The target is a DUF4298 domain-containing protein from an uncultured Oscillibacter species.

Target sequence: MNQIERITRMENLLNEAKAAAAALDQALDRYAAAREGLAELEACCGGGEWMRDFEDDSAGELPRDLRRGVLSEDAVYDLLTDHDRLLKRMKKLGEGRIRPCLKKGKTPSLGIFFRQDCVDWT

Starting nanobody (the binder), numbered sequentially along its chain: DVQLQESGGGLVQAGGSLRLSCAASGSIDSIKLLGWWRQAPGKEREFVARILLIVGTLLADSVKGRFTISIDSAENTLALQMNRLKPEDTAVYYCFAVRRKIYWGQGTQVTVSS

A model of the two together, with the target as the first chain:
Amino acid sequence: MNQIERITRMENLLNEAKAAAAALDQALDRYAAAREGLAELEACCGGGEWMRDFEDDSAGELPRDLRRGVLSEDAVYDLLTDHDRLLKRMKKLGEGRIRPCLKKGKTPSLGIFFRQDCVDWT
Amino acid sequence: DVQLQESGGGLVQAGGSLRLSCAASGSIDSIKLLGWWRQAPGKEREFVARILLIVGTLLADSVKGRFTISIDSAENTLALQMNRLKPEDTAVYYCFAVRRKIYWGQGTQVTVSS
Repeated sequence: MNQIERITRMENLLNEAKAAAAALDQALDRYAAAREGLAELEACCGGGEWMRDFEDDSAGELPRDLRRGVLSEDAVYDLLTDHDRLLKRMKKLGEGRIRPCLKKGKTPSLGIFFRQDCVDWT
Repeated sequence: DVQLQESGGGLVQAGGSLRLSCAASGSIDSIKLLGWWRQAPGKEREFVARILLIVGTLLADSVKGRFTISIDSAENTLALQMNRLKPEDTAVYYCFAVRRKIYWGQGTQVTVSS
């Protein structure tokens, strides 16, 4: 790989990583805002009021055009288990350091910090 | 179809404990939501507790700290441990499971005397 090819590859890696980080940051903001709603859904599902609403729906007493996916225990269950899976996925992503890191005794030219067993930048 | 069979009801003095069990059979592989309601004479049914598998439990405020809901998956049984029972806990206790509709047990009587 010649010099231009190496620089181009690294430039593409930088741009893709920046785009992915920005998208994740926005998604985390949106998900954090939804967090209280997840707690409310968990407290609602299968509770007394939910069960009464479920029975009323089964008896045909709710408007036919009412959106009521929330009266499916599967819908709420699937969302809450996805939440748990996403938390575990995020924890796993956060446990590893980026493979390259700065070794003790080297001054970082870019001010970047990595895991203690990082690759030497030389 | 799902069939539910309660057991463990009876007469106990105030402050005592009882453990209710609910055996589930039939098409139970996809059930994720199970729990207990109760109905005292002359009163409306009252939610007691539910378990949403893997996710967690919910108890009515009136029984928090006194009752515990659990599942023995090896035996396909739902349990309600009732401690520090009060006369106000006197009721018929019904086990339920939800899978597209609500399945109910026949009920078991719990009587708490002063």

All structures and binding outcomes described here were computed, and none was measured.

The first design made two replacements in the binder, Leu33→Lys/Leu58→Tyr. Leu33, in CDR1, had packed against the target's Gly46 and Trp50, while Leu58, in CDR2, only grazed Ala43 and Gly47. The pair ranked lower than the starting nanobody, which remained the incumbent. No reliable binding pose emerged. A charged lysine may sit poorly against a tryptophan-lined patch, though the tyrosine could share the blame.

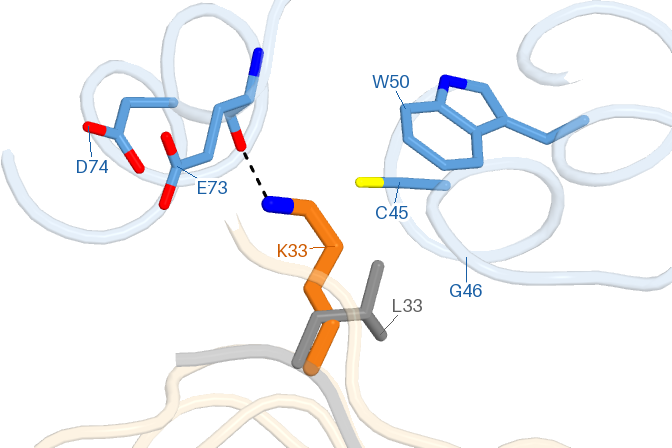
Leu33→Lys beside the target's Gly46, Trp50 and Glu73, with the old side chain gray, the new one orange and target residues blue. Dashes in these pictures mark polar contacts in a single prediction; the description keeps to bonds found in a majority of the models.

Arg50→His changed a CDR2 residue that formed a salt bridge with the target's Glu42, hydrogen-bonded to the backbone of Glu42 and Cys45, and lay against Gly46. Predicted affinity fell sharply, and the replacement was dropped. The complex could not be modelled with confidence. Histidine is shorter and mostly uncharged, so it probably cannot serve both the carboxylate and the backbone oxygens where this target helix ends.

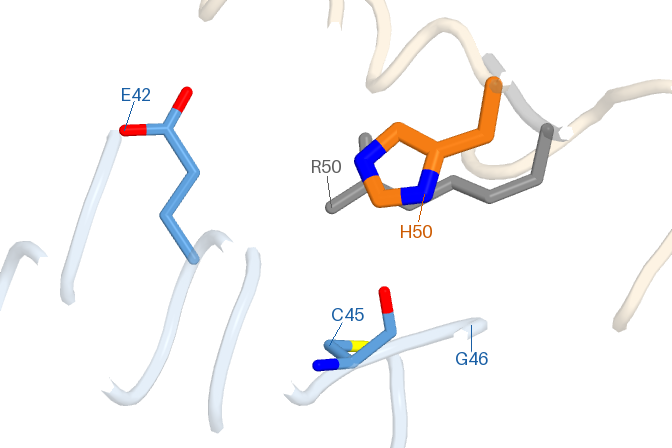
Arg50→His with the target's Glu42, Cys45 and Gly46.

Next came Leu53→Thr/Arg99→Lys. Leu53 of CDR2 had brushed the target's Tyr77, and Arg99 of CDR3 had made a salt bridge with Asp74. This design ranked higher and became the incumbent. Thr53 formed two hydrogen bonds with Tyr77, one involving backbone, while Lys99 gave up the salt bridge and merely skimmed Glu73. Elsewhere in the binder, Lys32 gained packing on Asp74 and a salt bridge to Asp78, Ile54 met Tyr77, and Val55 left Glu42. The new polar contacts may have outweighed the losses, but neither replacement was tested alone.

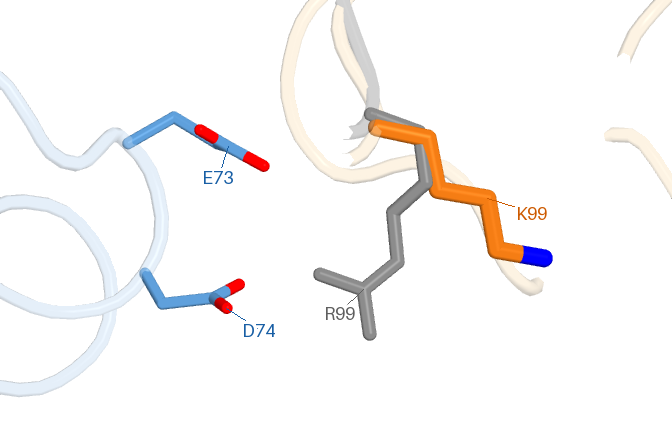
Arg99→Lys near the target's Glu73 and Asp74.

Leu52→Ser/Ile102→Trp altered two hydrophobic contacts: CDR2's Leu52 rested on the target's Cys45 and Tyr77, and CDR3's Ile102 on Met51, Phe54 and Glu55. The design ranked far below the incumbent and was discarded. It gave no trustworthy pose. Serine may have left a gap, or tryptophan may have crowded the target helix, or both.

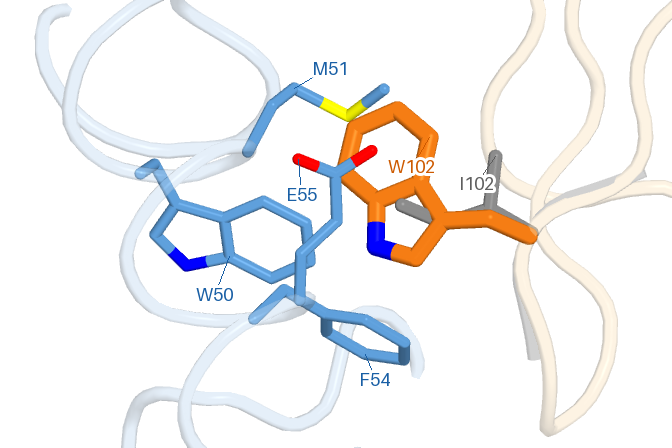
Ile102→Trp laid onto the earlier design's pose, with the target's Trp50, Met51, Phe54 and Glu55.

Leu33→Ile was made on its own, at a CDR1 position then touching the target's Gly46, Trp50 and Glu73. Predicted affinity rose, and the isoleucine was carried forward. It kept the same three partners, and the binder's Lys32 added packing against Glu73. So small a change in contacts does not fully explain the gain; the β-branched side chain may fit the patch better or steady the loop.

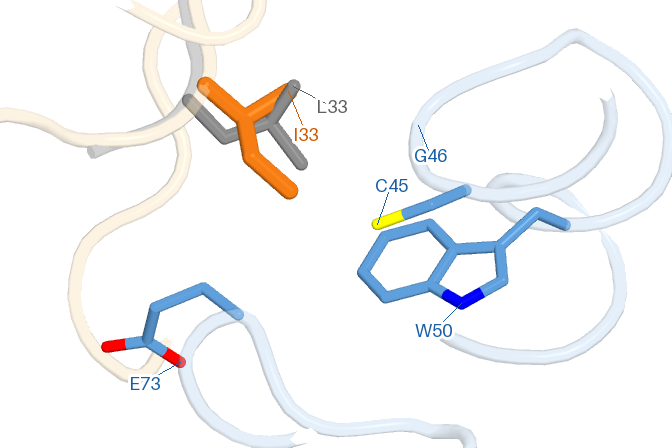
Leu33→Ile among the target's Cys45, Gly46, Trp50 and Glu73.

In Leu52→Val/Lys99→Asn, the binder's leucine had been packed on the target's Cys45 and Tyr77, and its lysine had only glanced off Glu73. The result ranked lower, leaving the incumbent in place. Val52 reached Tyr77 but not Cys45, and Asn99 stayed peripheral. The binder's Thr53 lost a hydrogen bond to Tyr77, and Val55 traded Tyr77 for Glu42. A looser hold on the tyrosine, or one less positive charge near an acidic surface, could account for the decline.

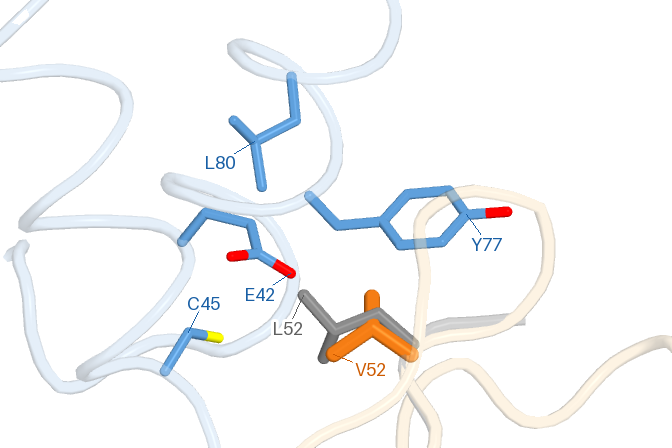
Leu52→Val with the target's Glu42, Cys45, Tyr77 and Leu80.

Arg50→Ile/Val55→Lys replaced the arginine bonded to the target's Glu42 and Cys45, along with a CDR2 valine lying on Tyr77 and Leu80. Predicted affinity fell steeply, so neither was kept. No dependable pose was found. Isoleucine offers none of arginine's side-chain hydrogen bonds, and the lysine put a charge at a hydrophobic contact, so either could have contributed.

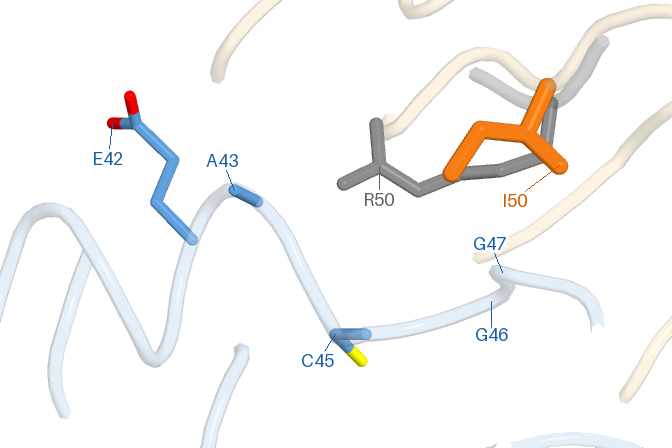
Arg50→Ile beside the target's Glu42, Cys45 and Gly46.

Arg50→Phe/Ile102→Leu paired an aromatic replacement at the Glu42 salt bridge with an isomer of the isoleucine that contacted the target's Met51, Phe54 and Glu55. It ranked much lower and was set aside. The binder's placement was again uncertain. Losing the arginine could be explanation enough, which leaves the effect of Leu102 unknown.

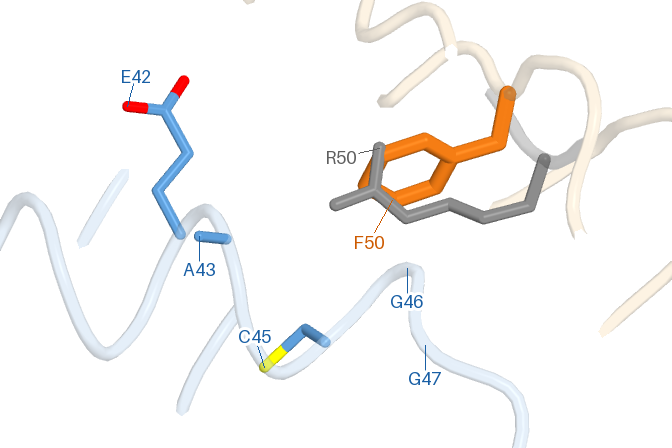
Arg50→Phe beside the target's Glu42, Cys45 and Gly46.

The following design carried Lys32→Phe/Val55→Ala. Lys32 of CDR1 had bridged to the target's Asp74 and Asp78 and packed on Glu73 and Tyr77; Val55 had touched Tyr77 and Leu80. Predicted affinity held about level, and the incumbent stayed. Phe32 lay against Glu73, Val76, Tyr77 and Leu80. The binder's CDR2 shifted its contacts: Leu52 left Cys45 and Tyr77, Thr53 lost its backbone bond to Tyr77, and Leu52, Ala55 and Gly56 all met Glu42, while Arg50 added a bond to the Ala43 backbone. The new contacts apparently made up for the lost ones, salt bridges included.

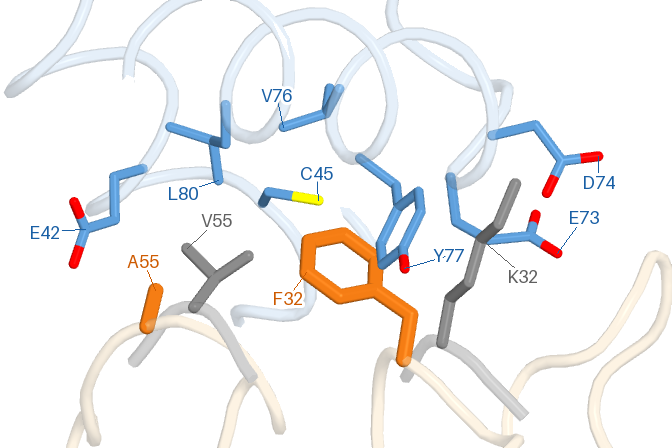
Lys32→Phe and Val55→Ala with the target's Glu42, Glu73, Asp74, Val76, Tyr77 and Leu80.

Gly56→Tyr put a large side chain on a CDR2 residue that had scarcely reached the target's Glu42. The ranking was essentially unchanged, and the tyrosine was not adopted. It packed on Glu42, Leu80 and Asp84 and hydrogen-bonded to Asp84, and the binder's Ile54 gained Leu80. However, Leu52 lost Cys45, Val55 lost Tyr77, and Thr53 lost its backbone bond to Tyr77. Gains at the rim seem to have been offset nearer the center.

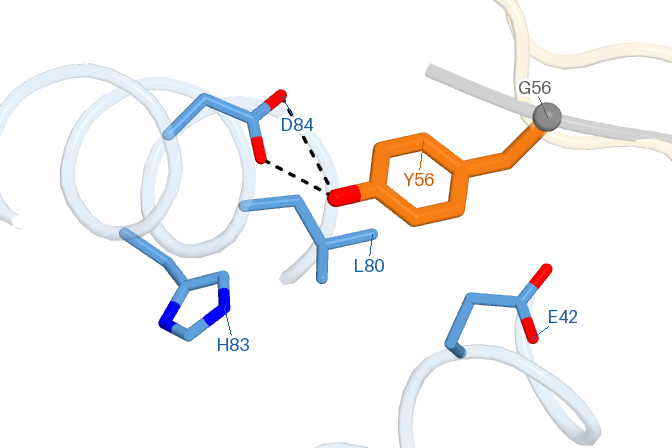
Gly56→Tyr with the target's Glu42, Leu80, His83 and Asp84.

Leu52→Phe/Thr53→Ser changed the leucine on the target's Cys45 and Tyr77 and the threonine doubly hydrogen-bonded to Tyr77. Predicted affinity fell, and the incumbent was retained. Phe52 extended its contacts to Val76 and Leu80, and the binder's Ile33 and Val55 picked up Cys45 and Glu42, respectively. Yet Ser53 only packed on Tyr77, and Lys32 lost its salt bridge to Asp78. The added packing probably did not repay the missing polar bonds.

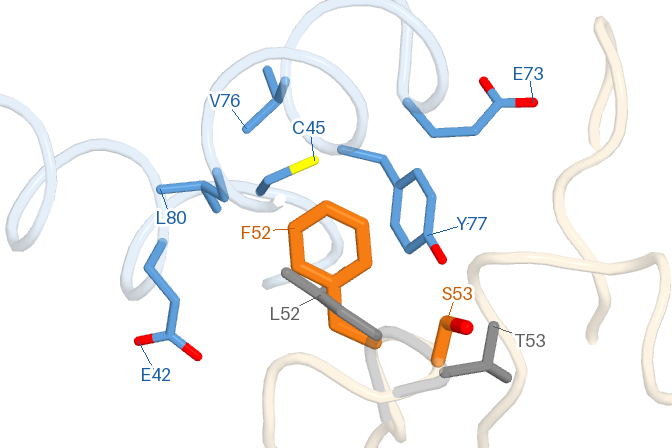
Leu52→Phe and Thr53→Ser with the target's Cys45, Val76, Tyr77 and Leu80.

Arg100→Lys concerned a CDR3 residue with a backbone hydrogen bond to the target's Glu73. The design ranked alongside the incumbent and was not taken up. Lys100 made the same bond, as expected if the contact depends on the main chain more than on the side chain.

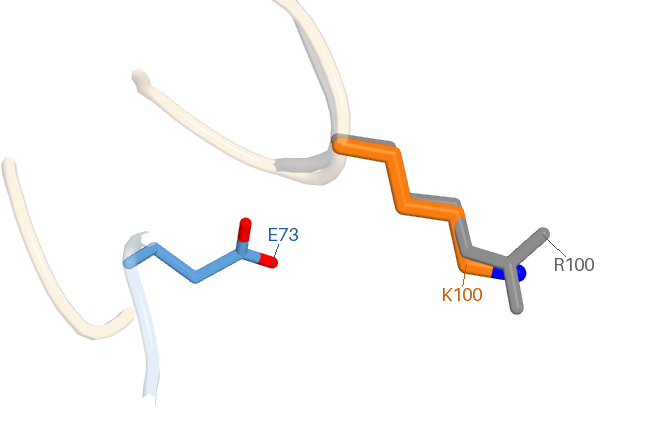
Arg100→Lys next to the target's Glu73.

Ile54→His/Gly56→Ser replaced two marginal CDR2 residues, the first just brushing the target's Tyr77 and Thr81, the second Glu42. Predicted affinity rose, making this the new incumbent. Ser56 packed against Glu42 and hydrogen-bonded to it, whereas His54 had no stable partner. The binder's Leu52 lost Cys45, and Thr53 kept only its backbone bond to Tyr77. A small hydroxyl donor beside the glutamate is a plausible source of the gain, although an indirect contribution from histidine cannot be excluded.

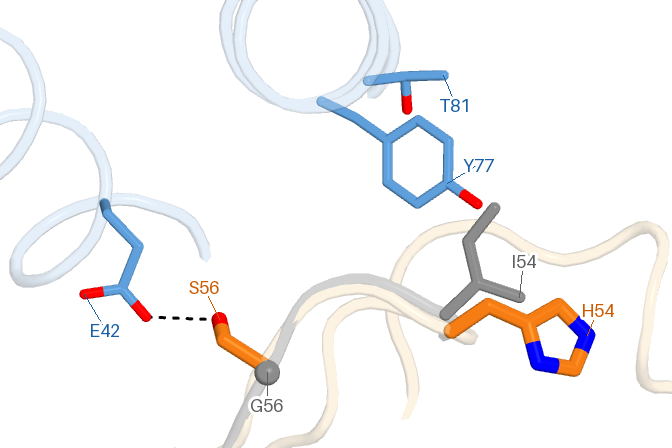
Gly56→Ser and Ile54→His with the target's Glu42, Tyr77 and Thr81.

Lys32→Arg exchanged the CDR1 lysine that paired with the target's Asp74 and Asp78 and leaned on Glu73 and Tyr77. Predicted affinity hardly moved, so lysine stayed. Arginine preserved both salt bridges and the Tyr77 contact, though not the packing on Glu73. Either long, positive side chain appears to suit the two aspartates.

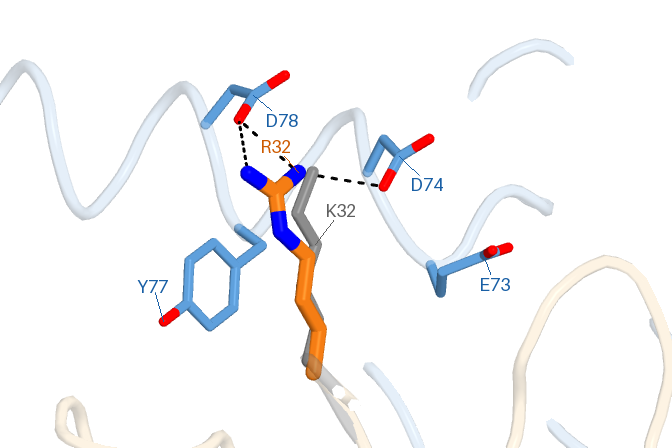
Lys32→Arg with the target's Glu73, Asp74, Tyr77 and Asp78.

With Leu58→Phe/Val98→Ile, two binder side chains grew. Leu58 had lightly touched the target's Ala43 and Gly47, and Val98 of CDR3 had packed on Trp50, Phe54 and Glu73. The design ranked about even with the incumbent and was not carried forward. Phe58 settled on Ala43, and Ile98 added Met51 to the valine's partners. The extra bulk seems to have been tolerated without being useful.

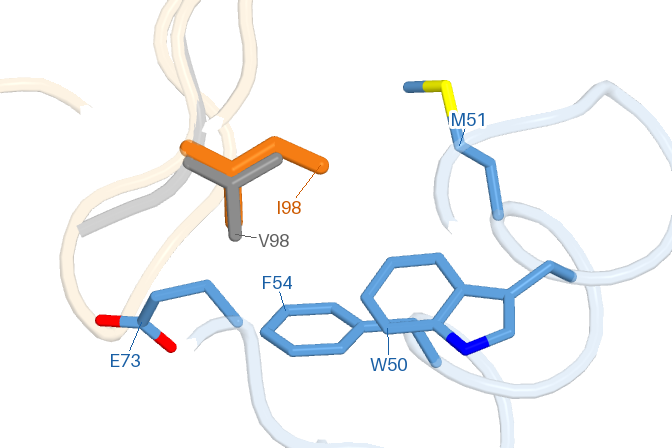
Val98→Ile among the target's Trp50, Met51, Phe54 and Glu73.

Arg50→Trp/Thr53→Ile removed the arginine tied to the target's Glu42 and Cys45 and the threonine with a backbone bond to Tyr77. Predicted affinity fell a long way, and the design was rejected. Ile53 kept the backbone bond. The binder's new Trp50 packed on the target's Cys45, Gly46 and Trp50 but made no salt bridge or hydrogen bond. The binder's Leu58 gained Gly46, while Ile33 lost Gly46 and the target's Trp50, and Lys32 lost Glu73. The indole likely both forfeited the polar anchor and displaced CDR1.

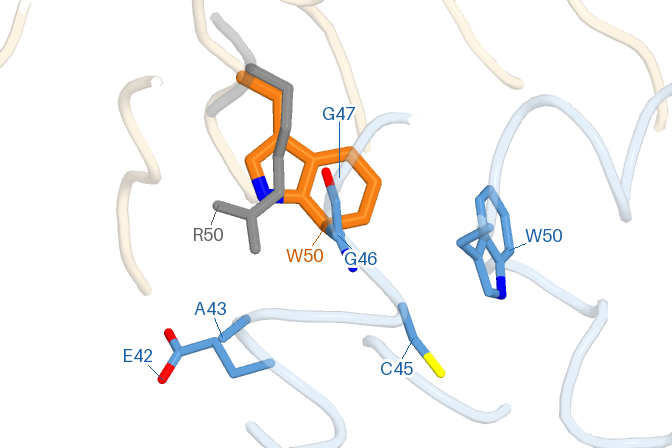
Arg50→Trp with the target's Glu42, Cys45, Gly46 and Trp50.

Arg50→Leu/Leu58→Lys changed the same Glu42-bound arginine and the leucine at the fringe of the target's Ala43 and Gly47. The pair ranked far lower and was not kept. Leu50 touched only Gly46, and Lys58 packed on Ala43 without taking over the salt bridge. In the binder's framework, Trp37 lost the target's Arg52, and Phe47 lost Gly47 and Gly48. This suggests that the arginine also helps seat the neighboring framework.

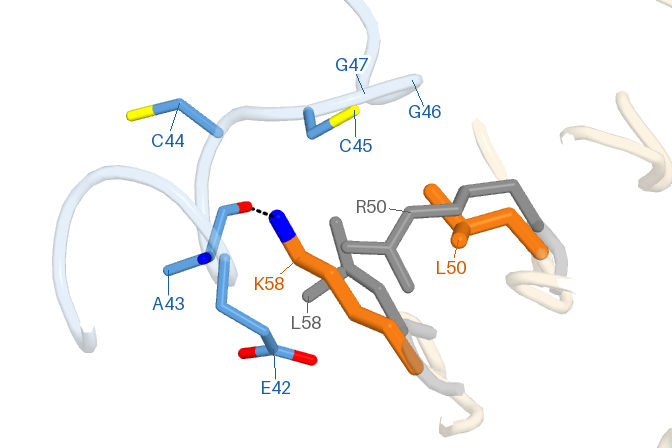
Arg50→Leu and Leu58→Lys with the target's Glu42, Ala43, Gly46 and Gly47.

Lys99→Arg/Lys101→Arg involved two CDR3 lysines in only faint contact with the target, at Glu73 and Phe54, respectively. The ranking stayed much the same, and so did the incumbent. Both arginines remained peripheral, and Arg99 did not recover its original salt bridge to Asp74. These positions seem indifferent to which basic residue they carry.

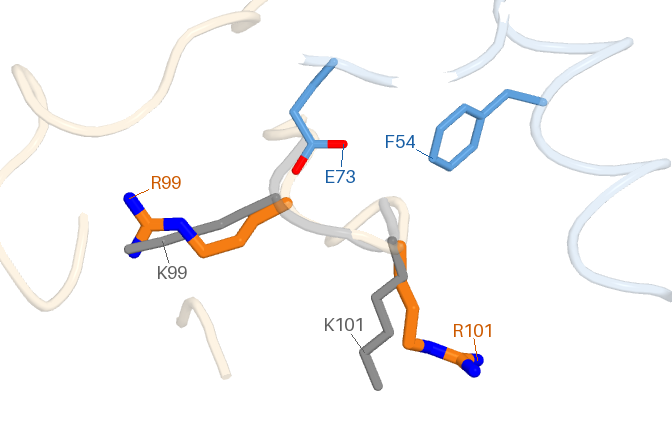
Lys99→Arg and Lys101→Arg near the target's Phe54 and Glu73.

The best design overall carried Leu33→Ile/Leu53→Thr/Ile54→His/Gly56→Ser/Arg99→Lys. It ranked far higher than the starting nanobody, with a confidently predicted interface.

Final sequence: DVQLQESGGGLVQAGGSLRLSCAASGSIDSIKILGWWRQAPGKEREFVARILTHVSTLLADSVKGRFTISIDSAENTLALQMNRLKPEDTAVYYCFAVKRKIYWGQGTQVTVSS

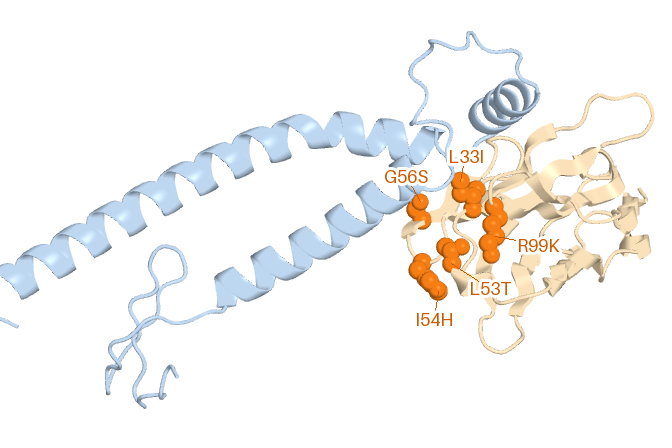
The whole final complex, with the target pale blue, the binder pale orange and side chains that differ from the start shown as orange spheres.

Against this target, the predictions most clearly favor arginine at binder position 50, where it pairs with the target's Glu42 and bonds to the backbone of Glu42 and Cys45. Every design lacking it ranked far lower. Around it, they favor isoleucine at 33 against the target's Gly46 and Trp50, leucine at 52 and threonine at 53 against Tyr77, and a small hydrogen-bond donor such as serine at 56 beside Glu42. The evidence for positions 52, 53 and 56 comes largely from paired replacements. At 32, lysine or arginine meets the target's Asp74 and Asp78, although phenylalanine was tolerated together with Ala55.

The rest of the modelled interface is mainly hydrophobic. The binder's Trp37, Phe96, Ile102 and Trp104 surround the target's Met51, Val98 lies on Trp50 and Phe54, Phe47 covers Gly47 and Gly48, and Val55 rests on Tyr77 and Leu80. The binder's Arg45 adds a salt bridge to Glu55, and Arg100 a backbone bond to Glu73. Of these residues, the framework positions and Phe96 were never varied.

Above all, the predictions argue against replacing Arg50. More tentatively, they disfavor lysine at the hydrophobic positions 33 and 55, a smaller or larger residue at 52, and tryptophan at 102. Extra bulk at 56, 58 or 98 added contacts without raising predicted affinity, as contact alone was not enough on this surface.